# Designing a minibinder against a bacterial core-binding domain protein

The target was a bacterial core-binding (CB) domain-containing protein, possibly just one domain of it: MSALLRTKFTNHMTLRGFSPKTKEAYIGTVARLAGYFHKSPDRLSNDQIQAYLLHLINERKLAWSSVNVVFSGLRCFYSNVLKWDKTLFHIPPRSGQKKLPKLLSLEQVHRKLKATAYKKIN

The starting design was a 94-residue minibinder: MSEIAYLTVEVEIEGKGTITFLIEAELDGLHLTVRELAETNPEIVESLSSEEYIDVMGKNLDVVLEEFGIDDISQYILEMLDVDEDEVIERFLN

Here is the predicted structure of the unmutated complex.
């Protein structure tokens, strides 16, 4: 990925309030897509991006949710940096069962933050 | 009308250990915002490659989508954010 495109994407994500780790992850996602085809990401088609997502599912066997993160990062890049009017690549709906999260009240959140120490502050 | 959920997500990283995330998830129309409020073992998180962190984001996203009953994320605008430390202190720690 060119330095110009990387800078435009990073600046867009910074303005959106994305975390440093999220920005690194999305930059890496676009870089890996471009590396898969040995082409700059601005020269890829919707069909090529679709094929890459299928590769992640069928060959790399990434979990559905991880492919969704990749999809979301790619849509963010193509819509906001490359200014595509719409993206035509997609992923299949969720399948299978997931571990249910533990829902917390605000009081429980407060207690966990105090007991655990907010490690990101450090 | 927005919906807000507070969730705990446990993520095991092969060869590195387990991280527990405290997450605030907000669904407002088509905007789905996932904010990481706190984590255990932040040194493990900082050591992750971008590809490894995609898996972490995926596991966090998975429980958020389940909580809101979302099976197809293509209809939503997803934002995955850290919450600023001053905001966390102000909102949750007084």
């Amino acid at each position: 990925m060119s330095a110009l495109l990387r800078t435009k994407f990073t600046n867009h994500m910074t303005l959106r309030g994305f975390s440093p780790k999220t920005k690194e992850a999305y930059i890496g996602t676009v870089a890996r897509l471009a590396g898969y085809f040995h082409k700059s990401p601005d020269r890829l088609s919707n069909d090529q991006i679709q094929a890459y997502l299928l590769h992640l599912i069928n060959e790399r066997k990434l979990a559905w949710s991880s492919v969704n993160v990749v999809f979301s990062g790619l849509r963010c890049f193509y819509s906001n940096v490359l200014k595509w009017d719409k993206t035509l690549f997609h992923i299949p709906p969720r399948s299978g069962q997931k571990k249910l999260p533990k829902l917390l009240s605000l009081e429980q959140v407060h207690r966990k933050l105090k007991a655990t120490a907010y490690k990101k502050i450090n | 009308m927005s919906e807000i959920a507070y969730l705990t997500v446990e993520v095991e990283i092969e060869g590195k250990g387990t991280i527990t995330f405290l997450i605030e998830a907000e669904l407002d129309g088509l905007h789905l915002t996932v904010r990481e409020l706190a984590e255990t073992n932040p040194e493990i998180v900082e050591s992750l490659s971008s590809e490894e962190y995609i898996d972490v984001m995926g596991k966090n996203l998975d429980v958020v989508l389940e909580e809101f009953g979302i099976d197809d994320i293509s209809q939503y605008i997803l934002e995955m954010l850290d919450v600023d430390e001053d905001e966390v202190i102000e909102r949750f720690l007084n």

The site spanned several target helices and loops. The binder's helix 2 lay against target Ala25, Ser66 and Val69, the following loop reached target Phe71 and Arg75, and strand 4 ran past target Phe18. Strand 1 and helix 3 met the target's C-terminal region.

Every structure and binding outcome here was computed, and nothing was measured. Each variant was built on the current lead, initially the starting design, and compared with it.

## Helix 2 and its surroundings

By the predictions, N41G/L48K/Y53K/Y76Q appeared to compromise binding severely. Binder Leu48 and Tyr53 had both touched target Lys21, and the backbone of binder Tyr76 had hydrogen-bonded to target Arg75. The variant could not be placed reliably, so its contacts were unknown. Two new lysines beside a target lysine may have caused repulsion.

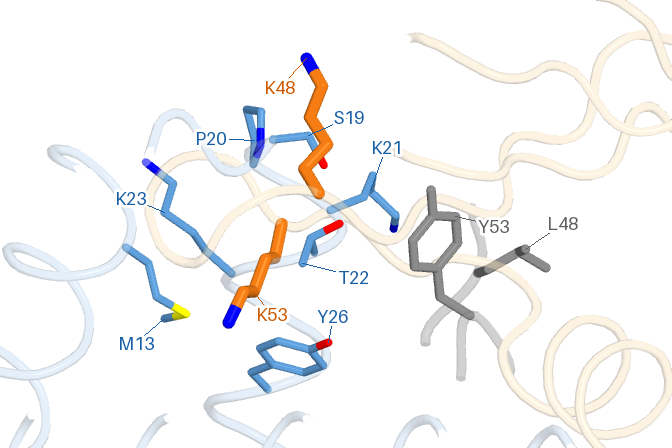
Y53K and L48K, laid onto the earlier pose near target Lys21 and Thr22, with old side chains gray, new ones orange and target residues blue. The close-ups each come from a single predicted structure, whose polar contacts are dashed; the text goes by what most predictions agree on, which may be fewer bonds.

Given S50T/E85L, the binder was expected to bind worse. Binder Ser50 had hydrogen-bonded to target Arg32, whereas threonine rested against target Ala25. Binder Leu85 reached target Leu113 and Lys120, but this added packing apparently did not offset the loss of a hydrogen bond and a negative charge.

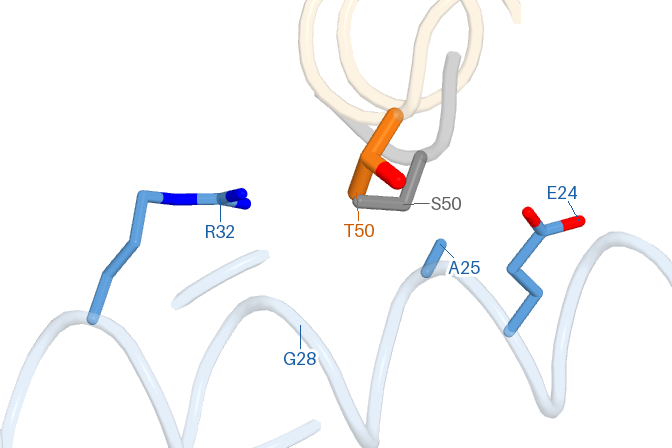
S50T beside target Ala25 and Arg32.

With I54F/E85D/F92K, the modelled grip was far weaker, and no dependable pose emerged. Binder Ile54 had nestled among target Ala25, Ser66 and Val69, where a ring may have been too bulky. Binder Phe92 had covered target Val109 and Leu113, a greasy surface poorly suited to lysine. Either mutation could have been responsible.

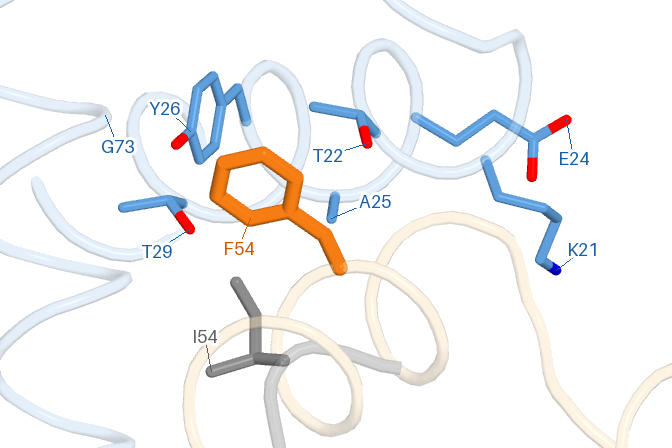
I54F, laid onto the earlier pose near target Ala25, Tyr26 and Thr29.

In this binder, E36L/V88I reduced predicted binding. Position 36, on strand 3, traded a salt bridge with target Lys120 for packing against target Ile121, while binder Ile88 lost valine's contact with target Leu113. Strand 1 also rearranged its contacts, so no single cause stood out.

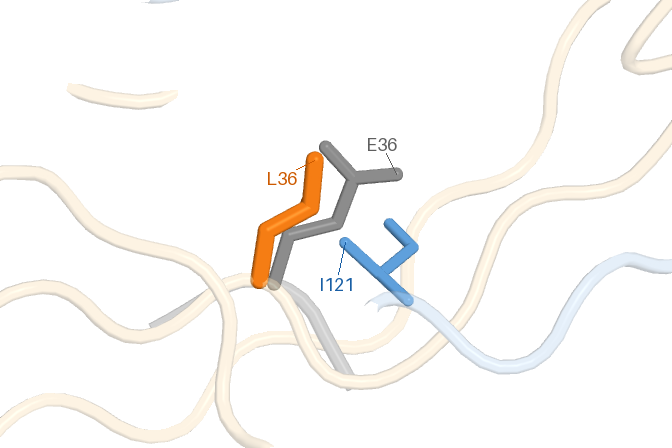
E36L near target Ile121, with the old binder laid onto the new pose.

## The strands and the loop before strand 4

According to the modelling, S74D/M80F/V83E appeared to boost binding. Binder Asp74 kept serine's backbone hydrogen bond to target Arg75, adding a salt bridge to it and a hydrogen bond to target His90. On strand 4, binder Met80 had only grazed the target, whereas phenylalanine lay against target Thr22 and paired its backbone with target Ser19. Binder Glu83 made no lasting contact. Charge pairing and fuller packing could both have helped, and this variant became the current lead.

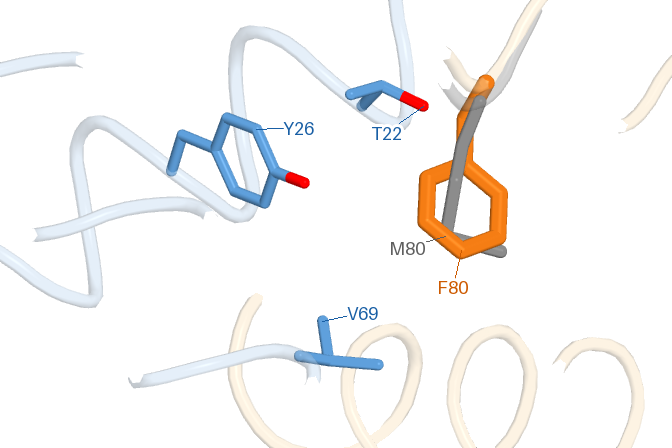
M80F among target Thr22, Tyr26 and Val69.

Once given T20V/E36F/N60I/I77V, the binder was predicted to bind better. Binder Glu36 had no persistent contact in the current lead, and phenylalanine there reached target Ser19. Binder position 20 moved from target Tyr118 to Lys112, while positions 60 and 77 touched little or nothing. All four mutations added nonpolar character or trimmed a side chain, and their shares could not be separated. They were carried forward together in the new current lead.

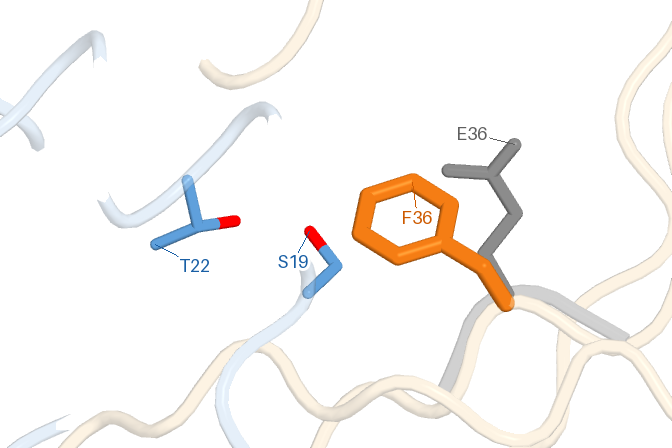
E36F beside target Ser19 and Thr22, with the old binder laid onto the new pose.

## Helix 2 beside target Ser65

With D28E/D62A, the predicted grip stayed about the same. Binder Asp62 had hydrogen-bonded to target Ser65 and formed salt bridges with target Arg94 and Lys98, all of which alanine gave up. Position 28 stayed clear of the target. A new salt bridge from binder Asp71 to target Lys98 may have compensated.

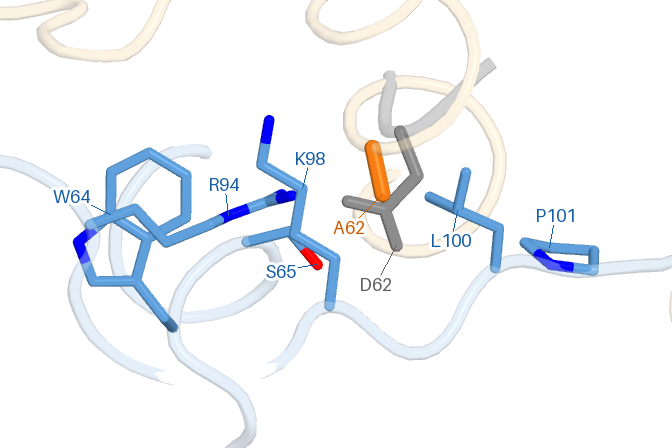
D62A near target Ser65, Arg94 and Lys98.

D28E/D62A/R91E likewise left computed binding essentially unaltered. Binder Ala62 only brushed target Ser65 and Leu100. Position 91, on helix 3, made no sustained contact as arginine or glutamate, which may explain why reversing its charge mattered so little.

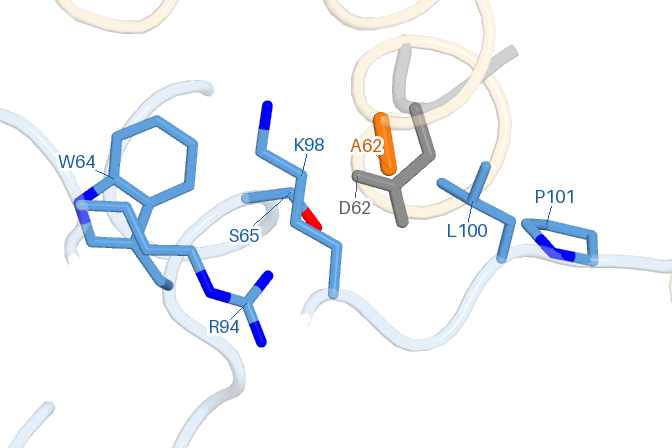
D62A near target Ser65 and Leu100, in the variant with D28E and R91E.

In the predictions, D62A/R91E appeared to be neutral. Binder Ala62 again lacked aspartate's polar contacts, and omitting D28E made no evident difference. Exposed salt bridges often contribute little, because water solvates the separated charges well, and that may have applied to binder Asp62. None of these mutations was kept.

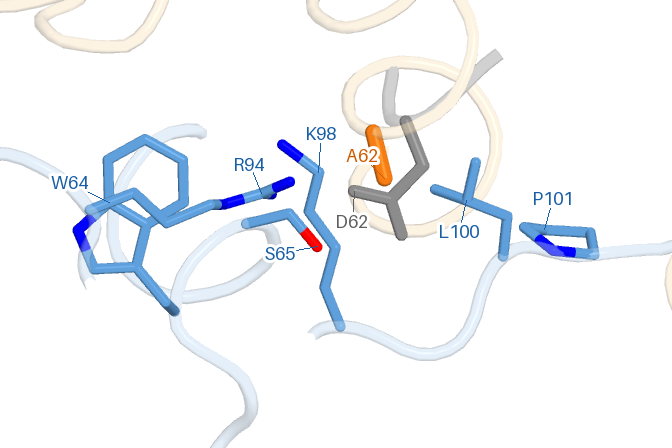
D62A near target Ser65, Arg94 and Leu100, in the variant with R91E.

## The loop facing target Phe71 and Ile91

When given K16E/D74E, the binder was predicted to bind better. Binder Glu74 lost aspartate's salt bridge with target Arg75 but kept the backbone hydrogen bond. One methylene longer, it lay against target Phe71, His90 and Ile91, hydrogen-bonding to His90 and the Ile91 backbone. Binder Asp72 and Ile73 gained contacts too. The extra reach probably seated the loop better, although K16E, which made no steady contact, could have helped through overall charge. This variant became the current lead.

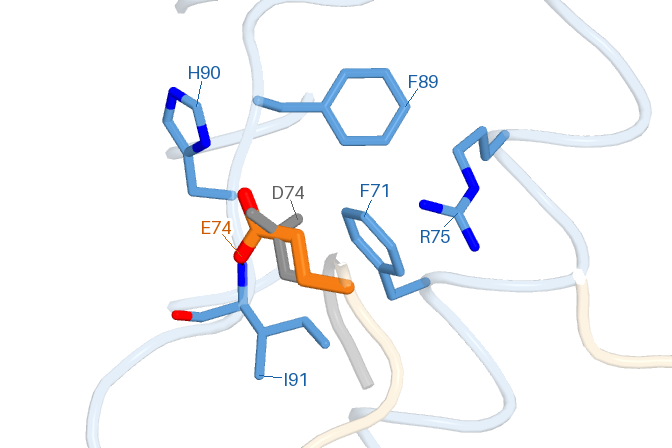
D74E among target Phe71, Arg75, His90 and Ile91.

With F36L/I73L/E74S, the modelled grip weakened sharply. Binder Ile73 had fitted against target Asn68, Phe71, Ser72 and Ile91, but leucine touched only Asn68. Binder Ser74 retained just the backbone bond to target Arg75, and position 36 left target Ser19 for Lys120. The loop's thinned contacts were a plausible cause, suggesting that shape mattered as well as hydrophobicity.

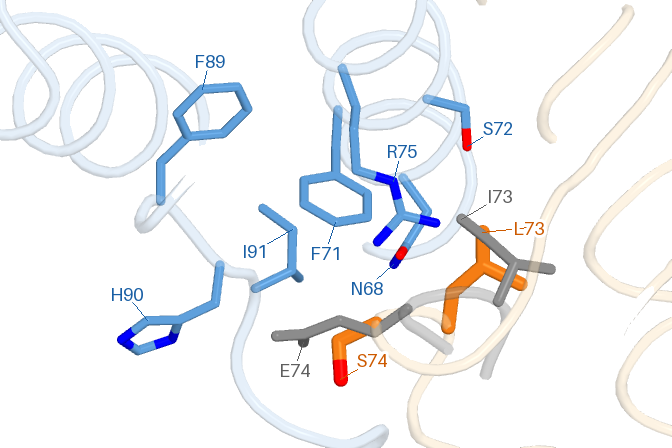
I73L and E74S facing target Asn68, Phe71, His90 and Ile91.

## The central helix and the flanking strands

In this binder, F36I/I54E greatly reduced predicted binding. Binder Glu54 formed a hydrogen bond with target Thr29 and a salt bridge with target Arg32, yet it lost isoleucine's packing against target Ala25 and Ser66. Holding a carboxylate beside target Val69 and Val70 probably carried a desolvation cost. Binder Ile36 also lost the contact with target Ser19.

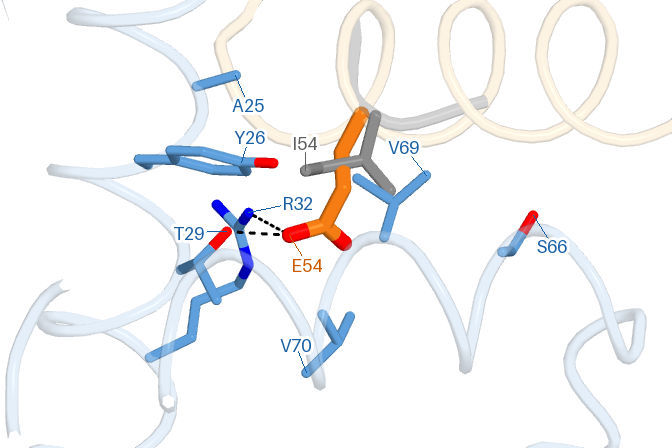
I54E among target Ala25, Thr29, Arg32 and Val69.

By the calculations, T8W/I89F appeared to make little difference to binding. On strand 1, binder Thr8 had touched target Leu104 and Val109. Tryptophan covered target Leu106, Val109 and Leu113 and paired its backbone with Leu104. Binder Phe89, however, lost isoleucine's contact with target Tyr118. The effects may have cancelled, and the current lead stayed unchanged.

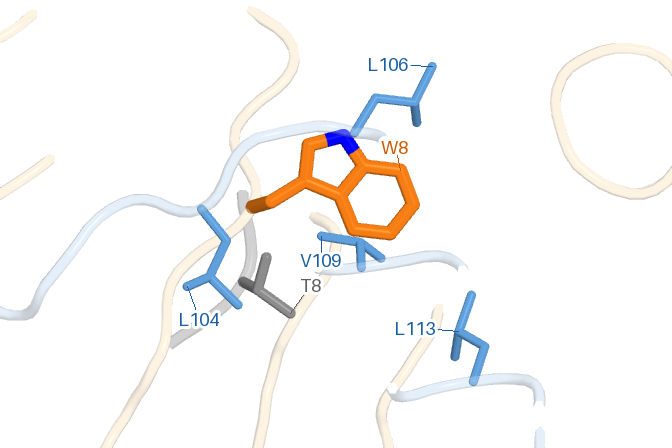
T8W beside target Leu104, Leu106, Val109 and Leu113.

Given L48I/L61I/E79H/E85L, the binder was predicted to bind far worse. Binder Ile48 preserved the backbone bond to target Lys21, but Ile61 only skimmed target Val69, where leucine had packed. Binder His79 reduced a salt bridge with target Arg16 to a hydrogen bond and left target Phe18. Binder Leu85 gained packing against target Tyr118 and Lys120, again in a variant predicted to be weaker. Removing two acids near basic target residues may have contributed.

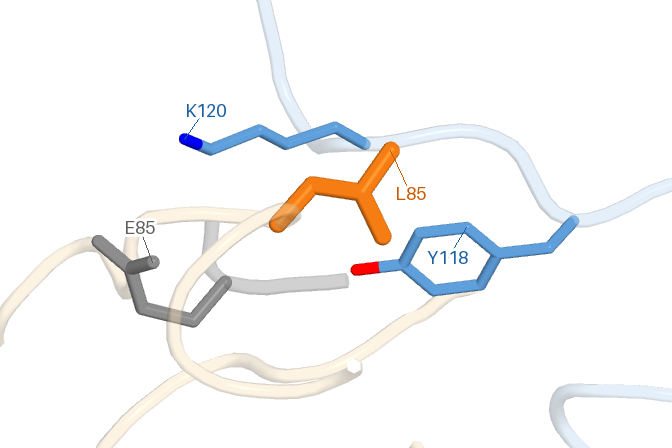
E85L near target Tyr118 and Lys120, with the old binder laid onto the new pose.

## From helix 2 through the loop to strand 4

With V20I/G58A/I73A/E74S, the computed grip was much weaker. Binder Ala73 touched only target Trp64, and Ser74 lost glutamate's hydrogen bonds to target His90 and Ile91. Binder Gly58 had hydrogen-bonded through its backbone to target Ser65, whereas alanine pressed a methyl group against target Ser65 and Ser66. Position 20 stayed peripheral. The loop was again a likely culprit, though crowding at position 58 could have added to the loss.

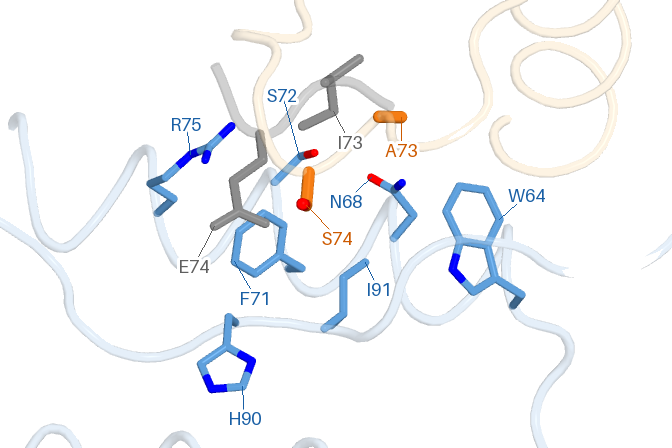
E74S and I73A near target Trp64, Phe71, His90 and Ile91.

In this binder, Y76W/L78N lowered predicted binding. Binder Tyr76 had made a backbone hydrogen bond to target Arg75, and Leu78 had both packed against and hydrogen-bonded to target Ser72. Their replacements made only glancing contacts. Side chains can influence where the backbone sits, which may explain the loss of both backbone bonds.

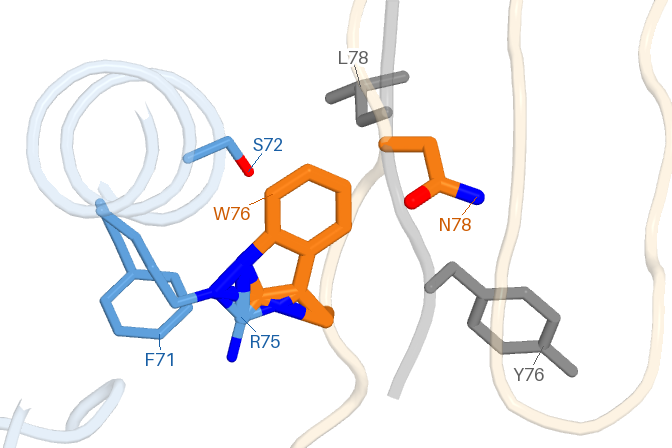
L78N and Y76W near target Phe71, Ser72 and Arg75.

According to the models, E10K/Y76F/L78F/F92Y appeared to compromise binding heavily. The pose shifted, and the backbone bonds from binder positions 76 and 78 disappeared again. Binder Tyr92 lost phenylalanine's hold on target Leu106 and His110, while position 10 moved from target Lys102 to Thr116. With the binder displaced, individual causes were hard to distinguish from consequences.

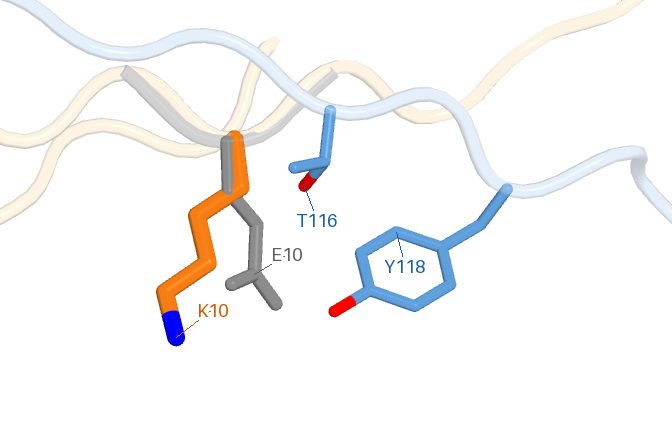
E10K near target Thr116 and Tyr118, with the old binder laid onto the new pose.

If given G58F/I73D/L81I/D86N, the binder was expected to bind far worse. It adopted a different pose, with binder Phe58 against target Lys21, Thr22 and Ala25 instead of Ser65. Binder Asp73 lost all of isoleucine's contacts, Ile81 left target Gly17 and Phe18, and Asn86 lacked the salt bridge to target Lys120. A ring probably could not fit where glycine had sat, though the other mutations could also have dislodged the binder.

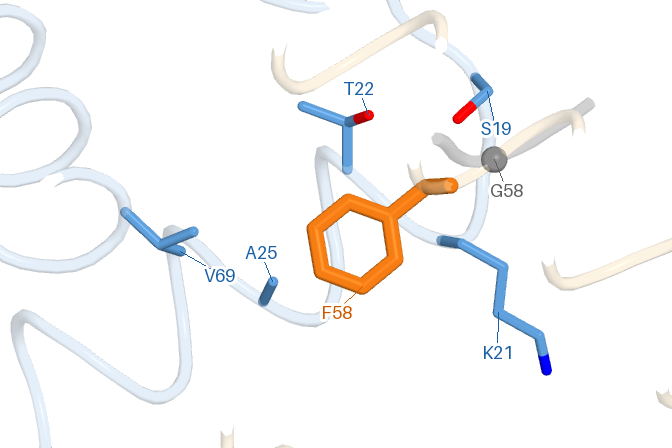
G58F near target Lys21, Thr22 and Ala25, with the old binder laid onto the new pose.

With L48F/L61F/D62M/D72Y, the predicted grip fell steeply, and no trustworthy pose remained. Binder Leu48 had adjoined target Lys21, Leu61 had rested on target Val69, and Asp72 had touched target Trp64 and Ile91. Three new rings may have overcrowded these sites. Losing the hydrogen bond from binder Asp62 to target Ser65 seemed a less likely cause, since alanine had been tolerated there.

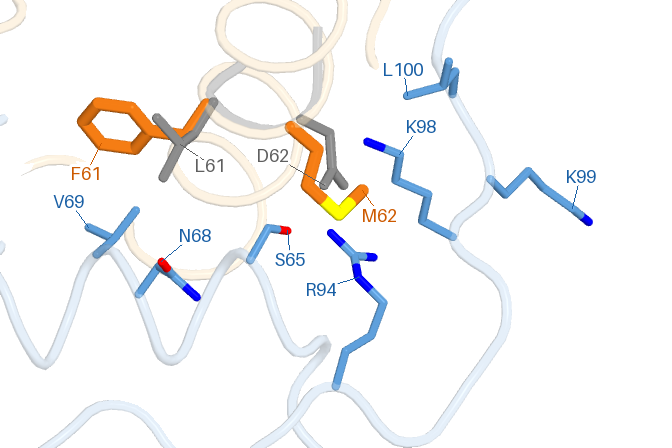
D62M and L61F, laid onto the earlier pose near target Ser65, Asn68 and Val69.

## The interface as a whole

The best design was the lead that arose from K16E/D74E, carrying K16E/T20V/E36F/N60I/S74E/I77V/M80F/V83E relative to the start. It was predicted to bind far better than the starting design, with a confidently modelled interface.

Final sequence: MSEIAYLTVEVEIEGEGTIVFLIEAELDGLHLTVRFLAETNPEIVESLSSEEYIDVMGKILDVVLEEFGIDDIEQYVLEFLDEDEDEVIERFLN

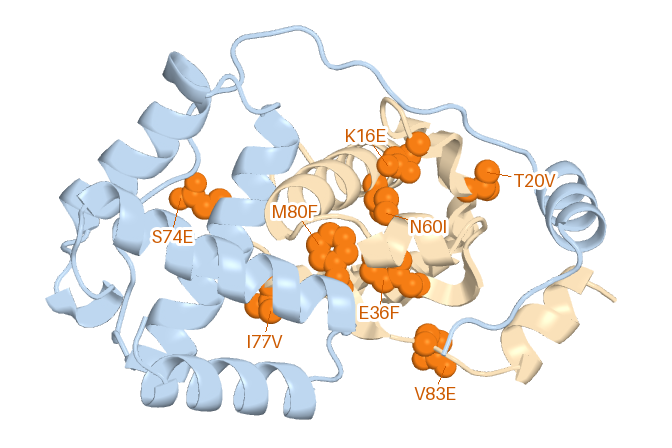
The final complex, with the target pale blue, the binder pale orange and side chains that differ from the start as orange spheres.

Because mutations always came in groups, the preferences at single positions remained inferences. On the binder's helix 2, the predictions favored aliphatic Ile54 and Leu61 against target Val69, tiny Gly58 against target Ser65, and a small hydrogen-bonding Ser50 near target Arg32. In the following loop, they favored branched, nonpolar Ile73 and an acid at 74, preferably glutamate, long enough to reach target His90 and Ile91.

Further along the binder, they favored Tyr76 and Leu78 with their backbone bonds intact, acidic Glu79 opposite target Arg16, and nonpolar Phe80 and Leu81 along target residues 17 to 22. Phenylalanine was also favored at binder position 36, beside target Ser19, and at 92, against target Leu106 and His110. Binder positions 28 and 91 tolerated substitution, and 62 accepted alanine.

The predictions argued against rings or charges in the snug aliphatic sites, any side chain at binder position 58, lysines near target Lys21, and leucine in place of binder Glu85. Overall, they favored closely fitted nonpolar side chains and preserved backbone hydrogen bonds, with acids placed where the target offered polar partners.